# A nanobody against a GrpB family protein

The target was a GrpB family protein from Spirosoma agri.

Target sequence: MLTVFEGVALAIQHIGSTAVEGLSAKPIIDIAINIQTLPIDDDILNQLARCGYKERVNRLGPEQAVYVKGTEEMETHILHIIPVGNPDWHNKIRFRDHLRNHPASRTLYEQIKQELSRQYITDRGSYTKGKEPFIRQVLSINPG

Starting nanobody, numbered sequentially rather than by an antibody scheme: EVQLVESGGGLVQAGGSLRLSCVASGITISDNILAWYRQPPGNERDWVATIFRDVGGYADSVKGRFTVSRDNAKNTLYLQMNSLEPEDTATYYCWDLQNEIWGQGTLVTVSS

In silico complex, binder last:
């Protein structure tokens, strides 16, 4: 699927809501790609562009690169390119795994997303920021 | 010492209502993910409801009949149970996800 990153990716993981069986979600595929360092080589950038990916700028988080395929109205794929040392790599995987293993958290997250979607129909920034408190609480759980 | 203490259980006729309480001590519950579970006699614990801040999620078997809520000033989680059925008979437990602790449980018996 992402042969573009062959030889540079340390790991590739399906993350986000579509990576959790039984969780209602928009059909957007989130992929996390662990790499040694940013920026991405120009060869890879050119191949991403040929596949219809565009960089999303104006990010509000730890340093990483985000590429989106599809239209603004109908995004289909989001690539999260996360360098070694950025904790978001482990955080995205831990959140996915928690939802996979805890039906109660999965159902609650689904309700949170439905409320945010209704409240912020066209405001992606507020929608995304509205999810952060729940995600933060899940990630604060100490593995005993 | 961290404790969760449930109360409000008892015997109630089918169609009746009960309100369960879970008082936390040794922790502040304000941003914790909290849940109610129940254990019917001779069965495993089943998830009932979960709450984070003001958003609740419910098992299909209790949707529309049960409401989970919280009062942060009293450090208390609630479960309002309406239209009770004999199948709701169980020991009810509260659960704090962050601290991975259970309460002692409170018995609810629904007679036909």
């Amino acid at each position: 699927m992402l042969t573009v990153f062959e030889g540079v990716a340390l790991a590739i993981q399906h993350i986000g809501s579509t990576a959790v069986e039984g969780l209602s979600a928009k059909p957007i595929i989130d992929i996390a790609i662990n790499i040694q360092t940013l920026p991405i080589d120009d060869d890879i950038l050119n191949q991403l562009a040929r596949c219809g990916y565009k960089e999303r700028v104006n990010r509000l988080g730890p340093e990483q690169a985000v590429y989106v395929k599809g239209t603004e109205e109908m995004e289909t794929h989001i690539l999260h390119i996360i360098p070694v040392g950025n904790p978001d790599w482990h955080n995205k995987i831990r959140f996915r795994d928690h939802l996979r293993n805890h039906p109660a958290s999965r159902t609650l997250y689904e309700q949170i997303k439905q409320e945010l979607s209704r409240q912020y129909i066209t405001d992606r920034g507020s929608y995304t920021k509205g999810k952060e408190p729940f995600i933060r609480q899940v990630l604060s759980i100490n593995p005993g | 010492e961290v404790q969760l203490v449930e109360s409000g259980g008892g015997l109630v006729q089918a169609g009746g209502s009960l309100r369960l309480s879970c008082v936390a001590s040794g922790i502040t519950i304000s941003d914790n993910i909290l849940a109610w579970y129940r254990q019917p006699p001779g069965n495993e614990r089943d998830w009932v409801a979960t709450i984070f801040r003001d958003v609740g999620g419910y098992a299909d078997s209790v949707k529309g009949r049960f409401t989970v809520s919280r009062d942060n000033a009293k450090n208390t989680l609630y479960l309002q149970m309406n239209s009770l059925e004999p199948e709701d008979t169980a020991t009810y437990y509260c659960w704090d996800l962050q601290n991975e602790i259970w309460g002692q449980g409170t018995l609810v018996t629904v007679s036909s």

All structures and binding outcomes here were computed predictions, not measurements.

## The CDR loops and the target's helices

Trial 1 introduced V55N+Q98H, and the variant was predicted to bind worse than the starting design, which served as the template. In the binder's CDR2, V55 had rested against target L108, Q111 and I112. In CDR3, Q98 had hydrogen-bonded to the backbone of target Q137 and touched I141. The variant could not be placed reliably on the target. Either the loss of a nonpolar side chain or a disturbed hydrogen bond could have been responsible.

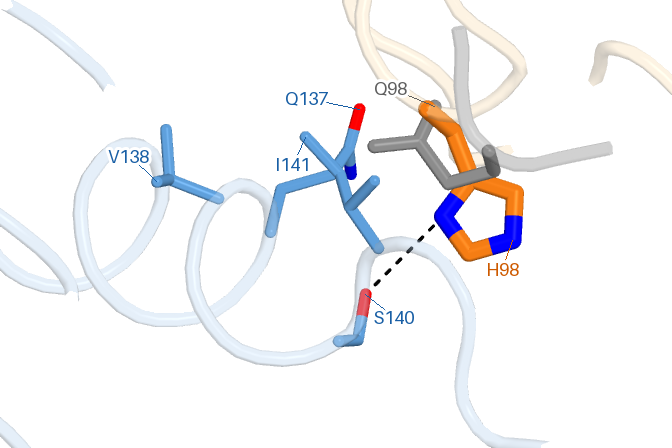
Q98H is shown near target Q137, V138, S140 and I141, with the old side chain gray, the new one orange and the target residues blue. In every panel, a dashed line is a polar contact in that particular model; the discussion ignores those that don't recur across predictions.

In trial 2, D31N in CDR1 left predicted binding about unchanged, and the template kept D31. Aspartate and asparagine both made a backbone hydrogen bond to target Q137. A bond through the main chain need not depend on side-chain charge, which probably explains the tolerance.

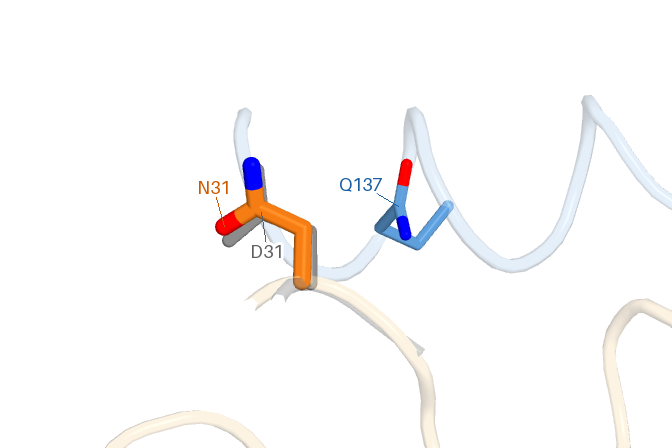
D31N is shown beside target Q137.

Trial 3, L97N in CDR3, ranked lower than the template. The leucine had lain against target H98 and I141, whereas the asparagine variant had no dependable binding arrangement. A short, polar amide may have given up that packing without reaching a useful hydrogen-bond partner.

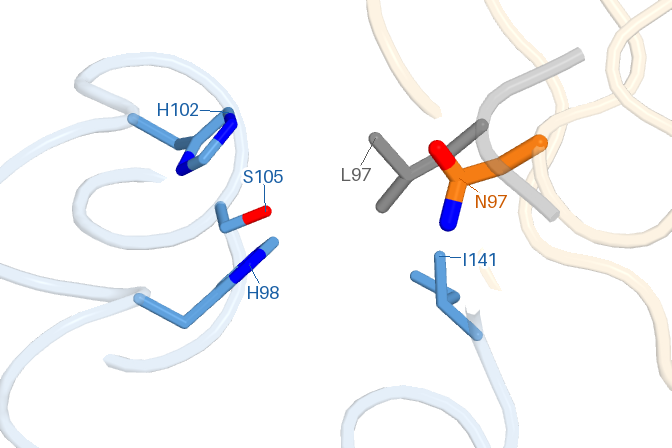
L97N is shown with target H98, H102, S105 and I141.

Trial 4 combined G57W+L97H, and predicted binding was reduced. Binder G57 in CDR2 had only grazed target T107, L108 and Q111, while binder L97 had met target H98 and I141. The modeled complex became uncertain. Tryptophan adds great bulk where glycine has no side chain, and histidine replaces a nonpolar branch with a polar ring, but their effects could not be separated.

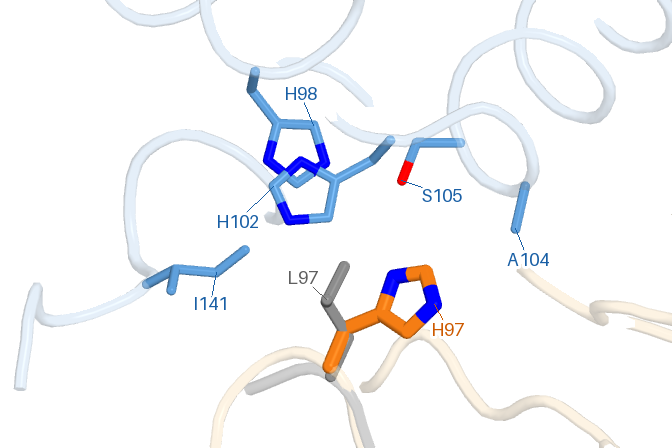
L97H, with the variant laid onto the earlier design's pose, is shown among target H98, H102, A104, S105 and I141.

I33Y, in trial 5, was predicted to be damaging. This CDR1 isoleucine had nestled against target F134 and Q137, and no trustworthy placement emerged with tyrosine. The longer, rigid ring may not have fitted a space that suited a compact aliphatic group.

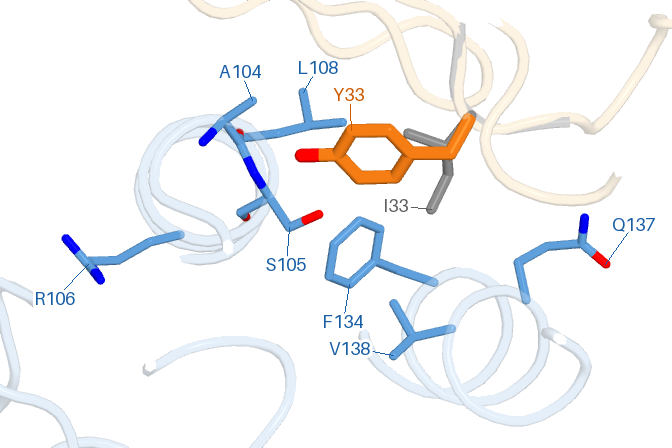
I33Y, overlaid on the earlier design's pose, is shown with target A104, S105, R106, L108, F134, Q137 and V138.

## CDR2 and the surface around target I112 and P133

Trial 6 tested F52Y+Y58F, which ranked lower. Binder F52 had covered target L108, P133, F134 and Q137, while binder Y58 had only brushed target T107. The mutations added a hydroxyl to a well-packed ring and removed one from a peripheral ring. The resulting complex was too uncertain to show which change mattered.

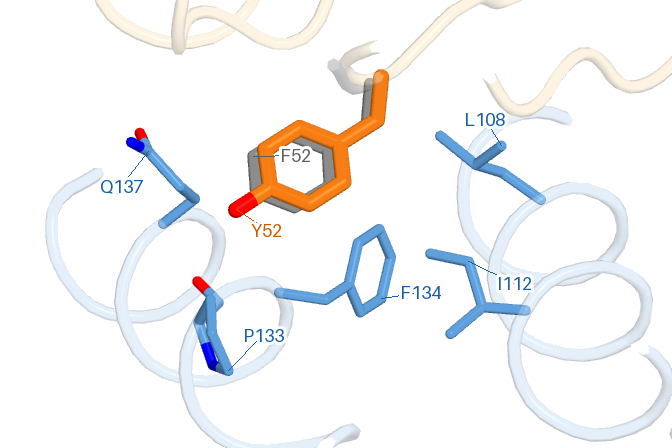
F52Y is shown with target L108, I112, P133, F134 and Q137.

With V55F in trial 7, the nanobody was predicted to bind better. Valine had contacted target L108, Q111 and I112, whereas phenylalanine lay farther along the helix, against I112 and E115. Binder F52 also lost its contact with target L108. The larger ring plausibly compensated by covering nonpolar surface on the isoleucine and the glutamate's carbon chain. This variant became the template.

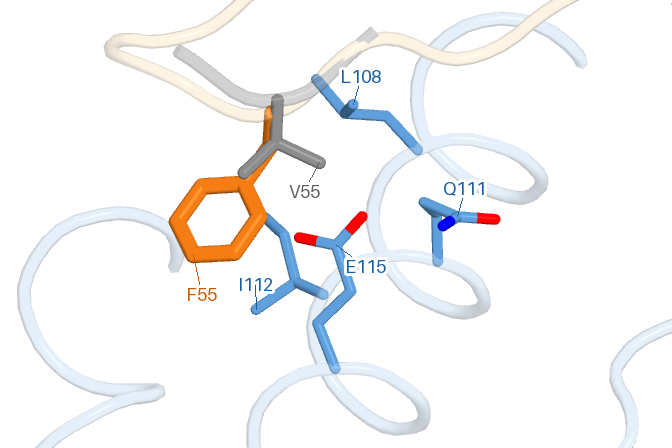
V55F is shown with target L108, Q111, I112 and E115.

Trial 8 made R53L, and predicted binding was greatly reduced. Binder R53 had leaned on target P133, close to the like charge of target R136. Leucine removed that possible repulsion, yet the variant had no convincing position on the target. Arginine's reach or polarity may have mattered, although the contacts did not explain so large a loss.

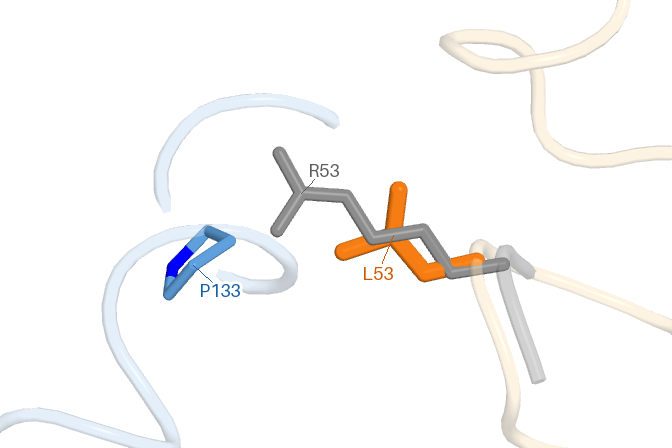
R53L is shown beside target P133.

## Around target Q137 and Q111

In trial 9, N32L in CDR1 was predicted to be tolerated, ranking about level with the template. Asparagine had made only marginal contact with target Q137, and leucine found no consistent partner. The backbone hydrogen bond from binder D31 to target Q137 also disappeared, suggesting that this edge of CDR1 contributed little. The mutation was not kept.

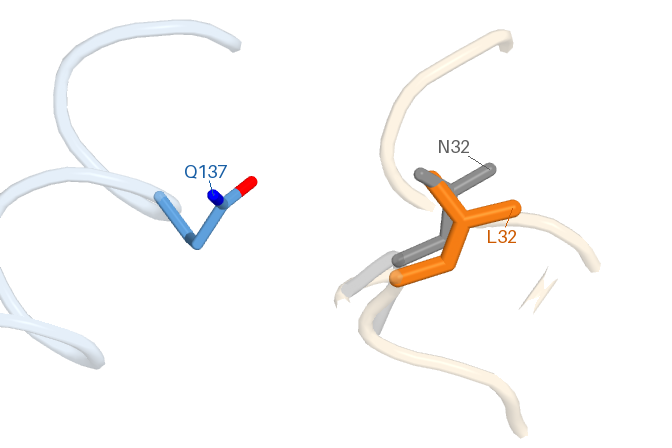
N32L is shown beside target Q137.

Trial 10, Q98L, was predicted to bind worse. In the template, binder Q98 hydrogen-bonded to the backbone of target Q137 and to target S140. Leucine instead pressed against target S140 and I141. Its side chain can neither donate nor accept a hydrogen bond, and nonpolar contact apparently did not replace what the amide had supplied.

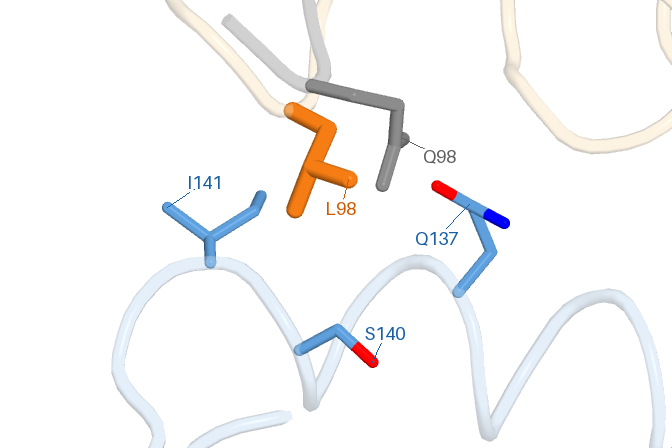
Q98L is shown with target Q137, S140 and I141.

G56Y in CDR2 ranked lower in trial 11. Like the glycine before it, tyrosine only skimmed target L108 and Q111, although binder E100 gained contact with target I141. The ring thus added bulk with little new packing, and it may have restricted a loop that glycine had left flexible.

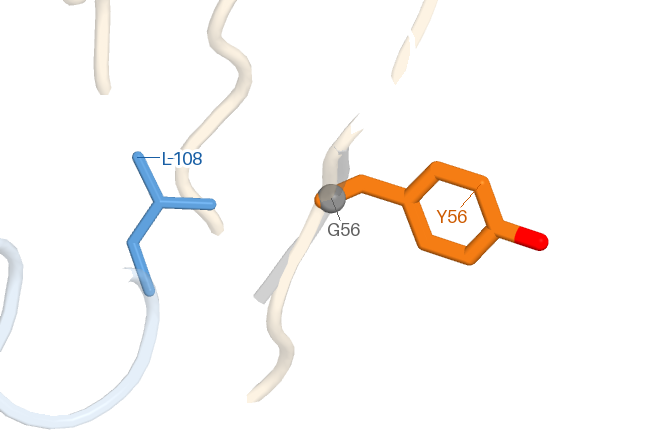
G56Y is shown beside target L108.

Trial 12 paired Q98L+E100Q in CDR3 and reduced predicted binding. Leucine touched target Q137 and S140 without the glutamine's hydrogen bonds, while binder position 100 stayed at the fringe of target I141 and N142. Elsewhere, binder I33 gained a backbone hydrogen bond to target Q137, and binder F52 exchanged contact with target Q137 for L108. The result agreed with trial 10, and removing the charge at position 100 did not rescue Q98L.

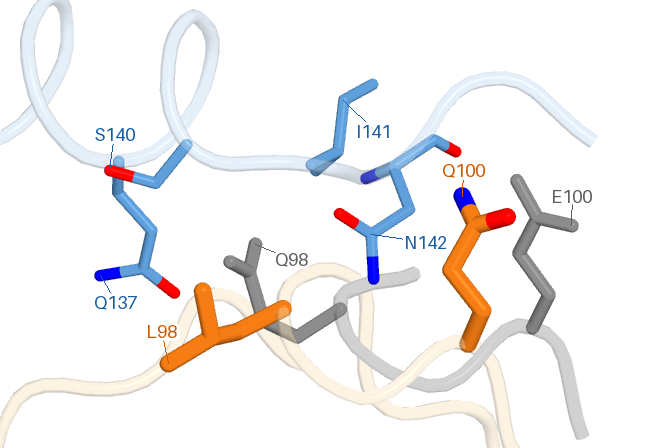
Q98L+E100Q is shown with target Q137, S140, I141 and N142.

In trial 13, G56M was predicted to be damaging. Methionine, like glycine, scarcely reached target L108 and Q111, and binder T50 lost its packing against target L108. Together with G56Y, this suggested that a large side chain, rigid or flexible, found little to engage here in this template.

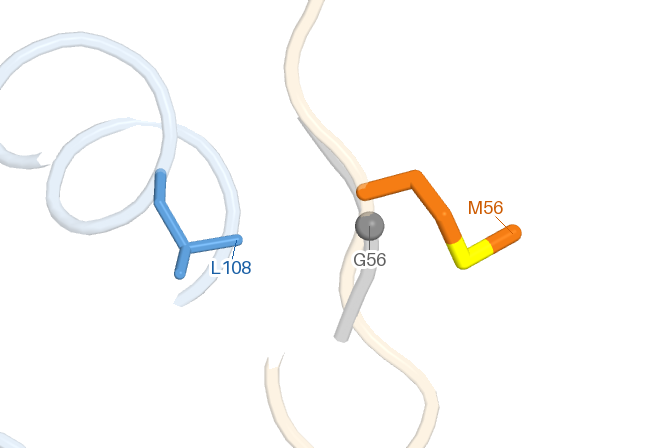
G56M is shown beside target L108.

## CDR2 at target L108 and CDR3 at target H98

Trial 14 made F52Y alone, and the variant ranked lower than the template. Phenylalanine had contacted target P133, F134 and Q137. Tyrosine kept F134 and Q137 but traded P133 for L108 and I112.

Its neighbors changed partners too. Binder I33 gained target L108 and lost Q137, and binder R53 lost target P133. Target Q111 gained packing from binder F55 and a backbone hydrogen bond from binder G56. A single hydroxyl seemed to have reseated the loops, with gains that did not cover the costs.

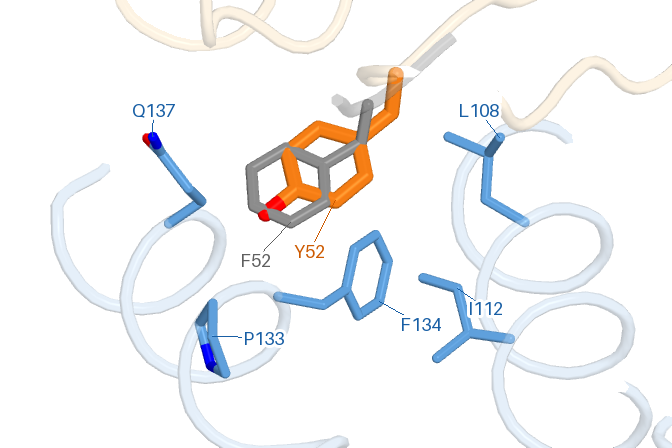
F52Y is shown among target L108, I112, P133, F134 and Q137.

Trial 15 combined F52Y+L97E, and predicted binding was improved. Binder Y52 made the same contacts as in trial 14, and the surrounding changes recurred, except that binder I33 kept target Q137. In the template, binder L97 had only lightly touched target S105 and I141. Glutamate hydrogen-bonded to target H98 and S105 and lay against H98 and H102.

Because F52Y alone had ranked lower, the comparison pointed to L97E as the source of the gain, at least alongside Y52. A carboxylate can accept hydrogen bonds from histidine and serine, and glutamate reaches farther than the asparagine of trial 3. Both mutations entered the template.

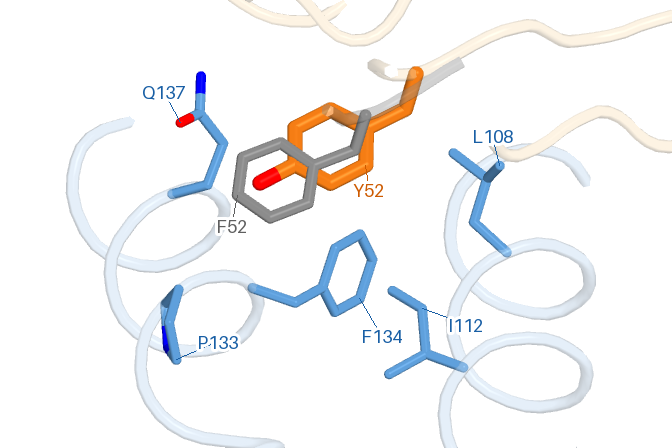
F52Y is shown against target L108, I112, P133, F134 and Q137.

G56T ranked higher in trial 16 and was carried forward. Threonine kept the backbone hydrogen bond that glycine had made to target Q111, so the contacts did not explain the gain. Its small, beta-branched side chain may have steadied the loop in a shape suited to that bond. Tyrosine and methionine were larger and had been tried before the bond formed, so either size or context could account for the difference.

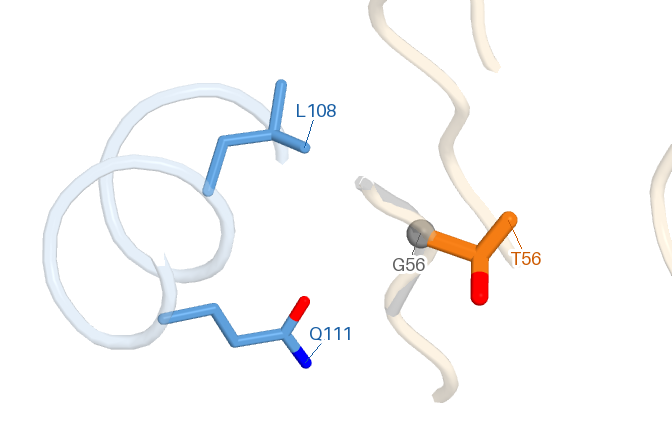
G56T is shown with target L108 and Q111.

Trial 17 introduced E97W, which was predicted to bind far worse. The glutamate had hydrogen-bonded to target H98 and S105 and also touched H102, but the tryptophan variant could not be positioned with confidence. A bulky indole cannot accept hydrogen bonds as a carboxylate does, and it probably crowded this polar site. The template kept E97.

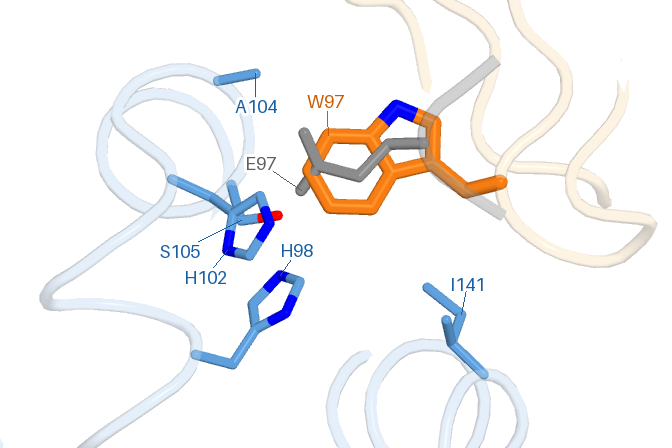
E97W is shown with target H98, H102, A104, S105 and I141.

In trial 18, the reversion Y52F ranked far lower. The ring retained target L108, F134 and Q137 but exchanged I112 for P133. Binder I33 lost its contact with target L108, and binder Q98 lost a hydrogen bond to target Q137. Phenylalanine had been preferred in trial 14, so the value of tyrosine appeared to depend on E97, T56 or both, perhaps because they suited the same seating of the nanobody.

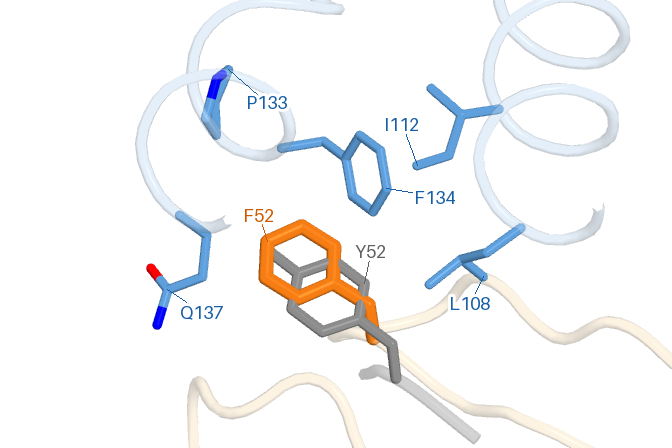
Y52F is shown with target L108, I112, P133, F134 and Q137.

## The whole interface

The best design came from trial 16 and carried F52Y+V55F+G56T+L97E. It was predicted to bind far better than the starting nanobody, and its interface was modeled with confidence.

Final sequence: EVQLVESGGGLVQAGGSLRLSCVASGITISDNILAWYRQPPGNERDWVATIYRDFTGYADSVKGRFTVSRDNAKNTLYLQMNSLEPEDTATYYCWDEQNEIWGQGTLVTVSS

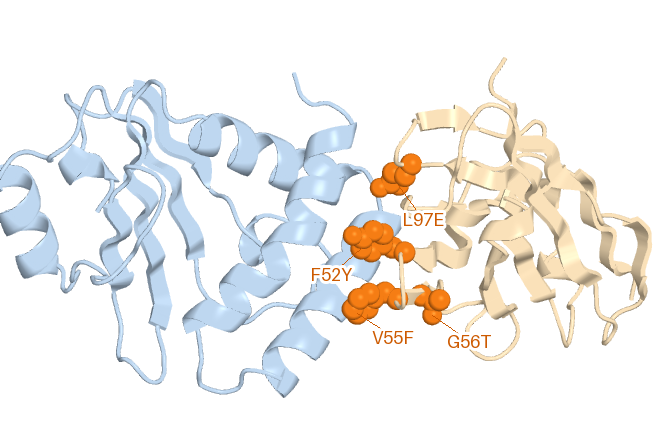
The final complex is shown with the target pale blue, the binder pale orange and the side chains that differ from the start as orange spheres.

The predictions favored a binder that covered the target's nonpolar L108, I112 and F134 with a compact aliphatic residue at binder position 33 and aromatic rings at 52 and 55. Tyrosine was preferred at 52 in the design carrying E97 and T56, though not as a lone change. Binder W47 and T50, which were never varied, extended the packing toward target A104.

Polar side chains were favored in CDR3: glutamate at binder position 97 for target H98 and S105, and glutamine at binder position 98 for target Q137 and S140. In CDR2, the predictions supported keeping arginine at 53 and placing threonine at 56, whose backbone bonded to target Q111. Binder positions 31 and 32 tolerated the mutations tried.

The changes to avoid, according to these predictions, were leucine at binder position 53 or 98, tyrosine at 33, large side chains at 56, and asparagine or tryptophan at 97.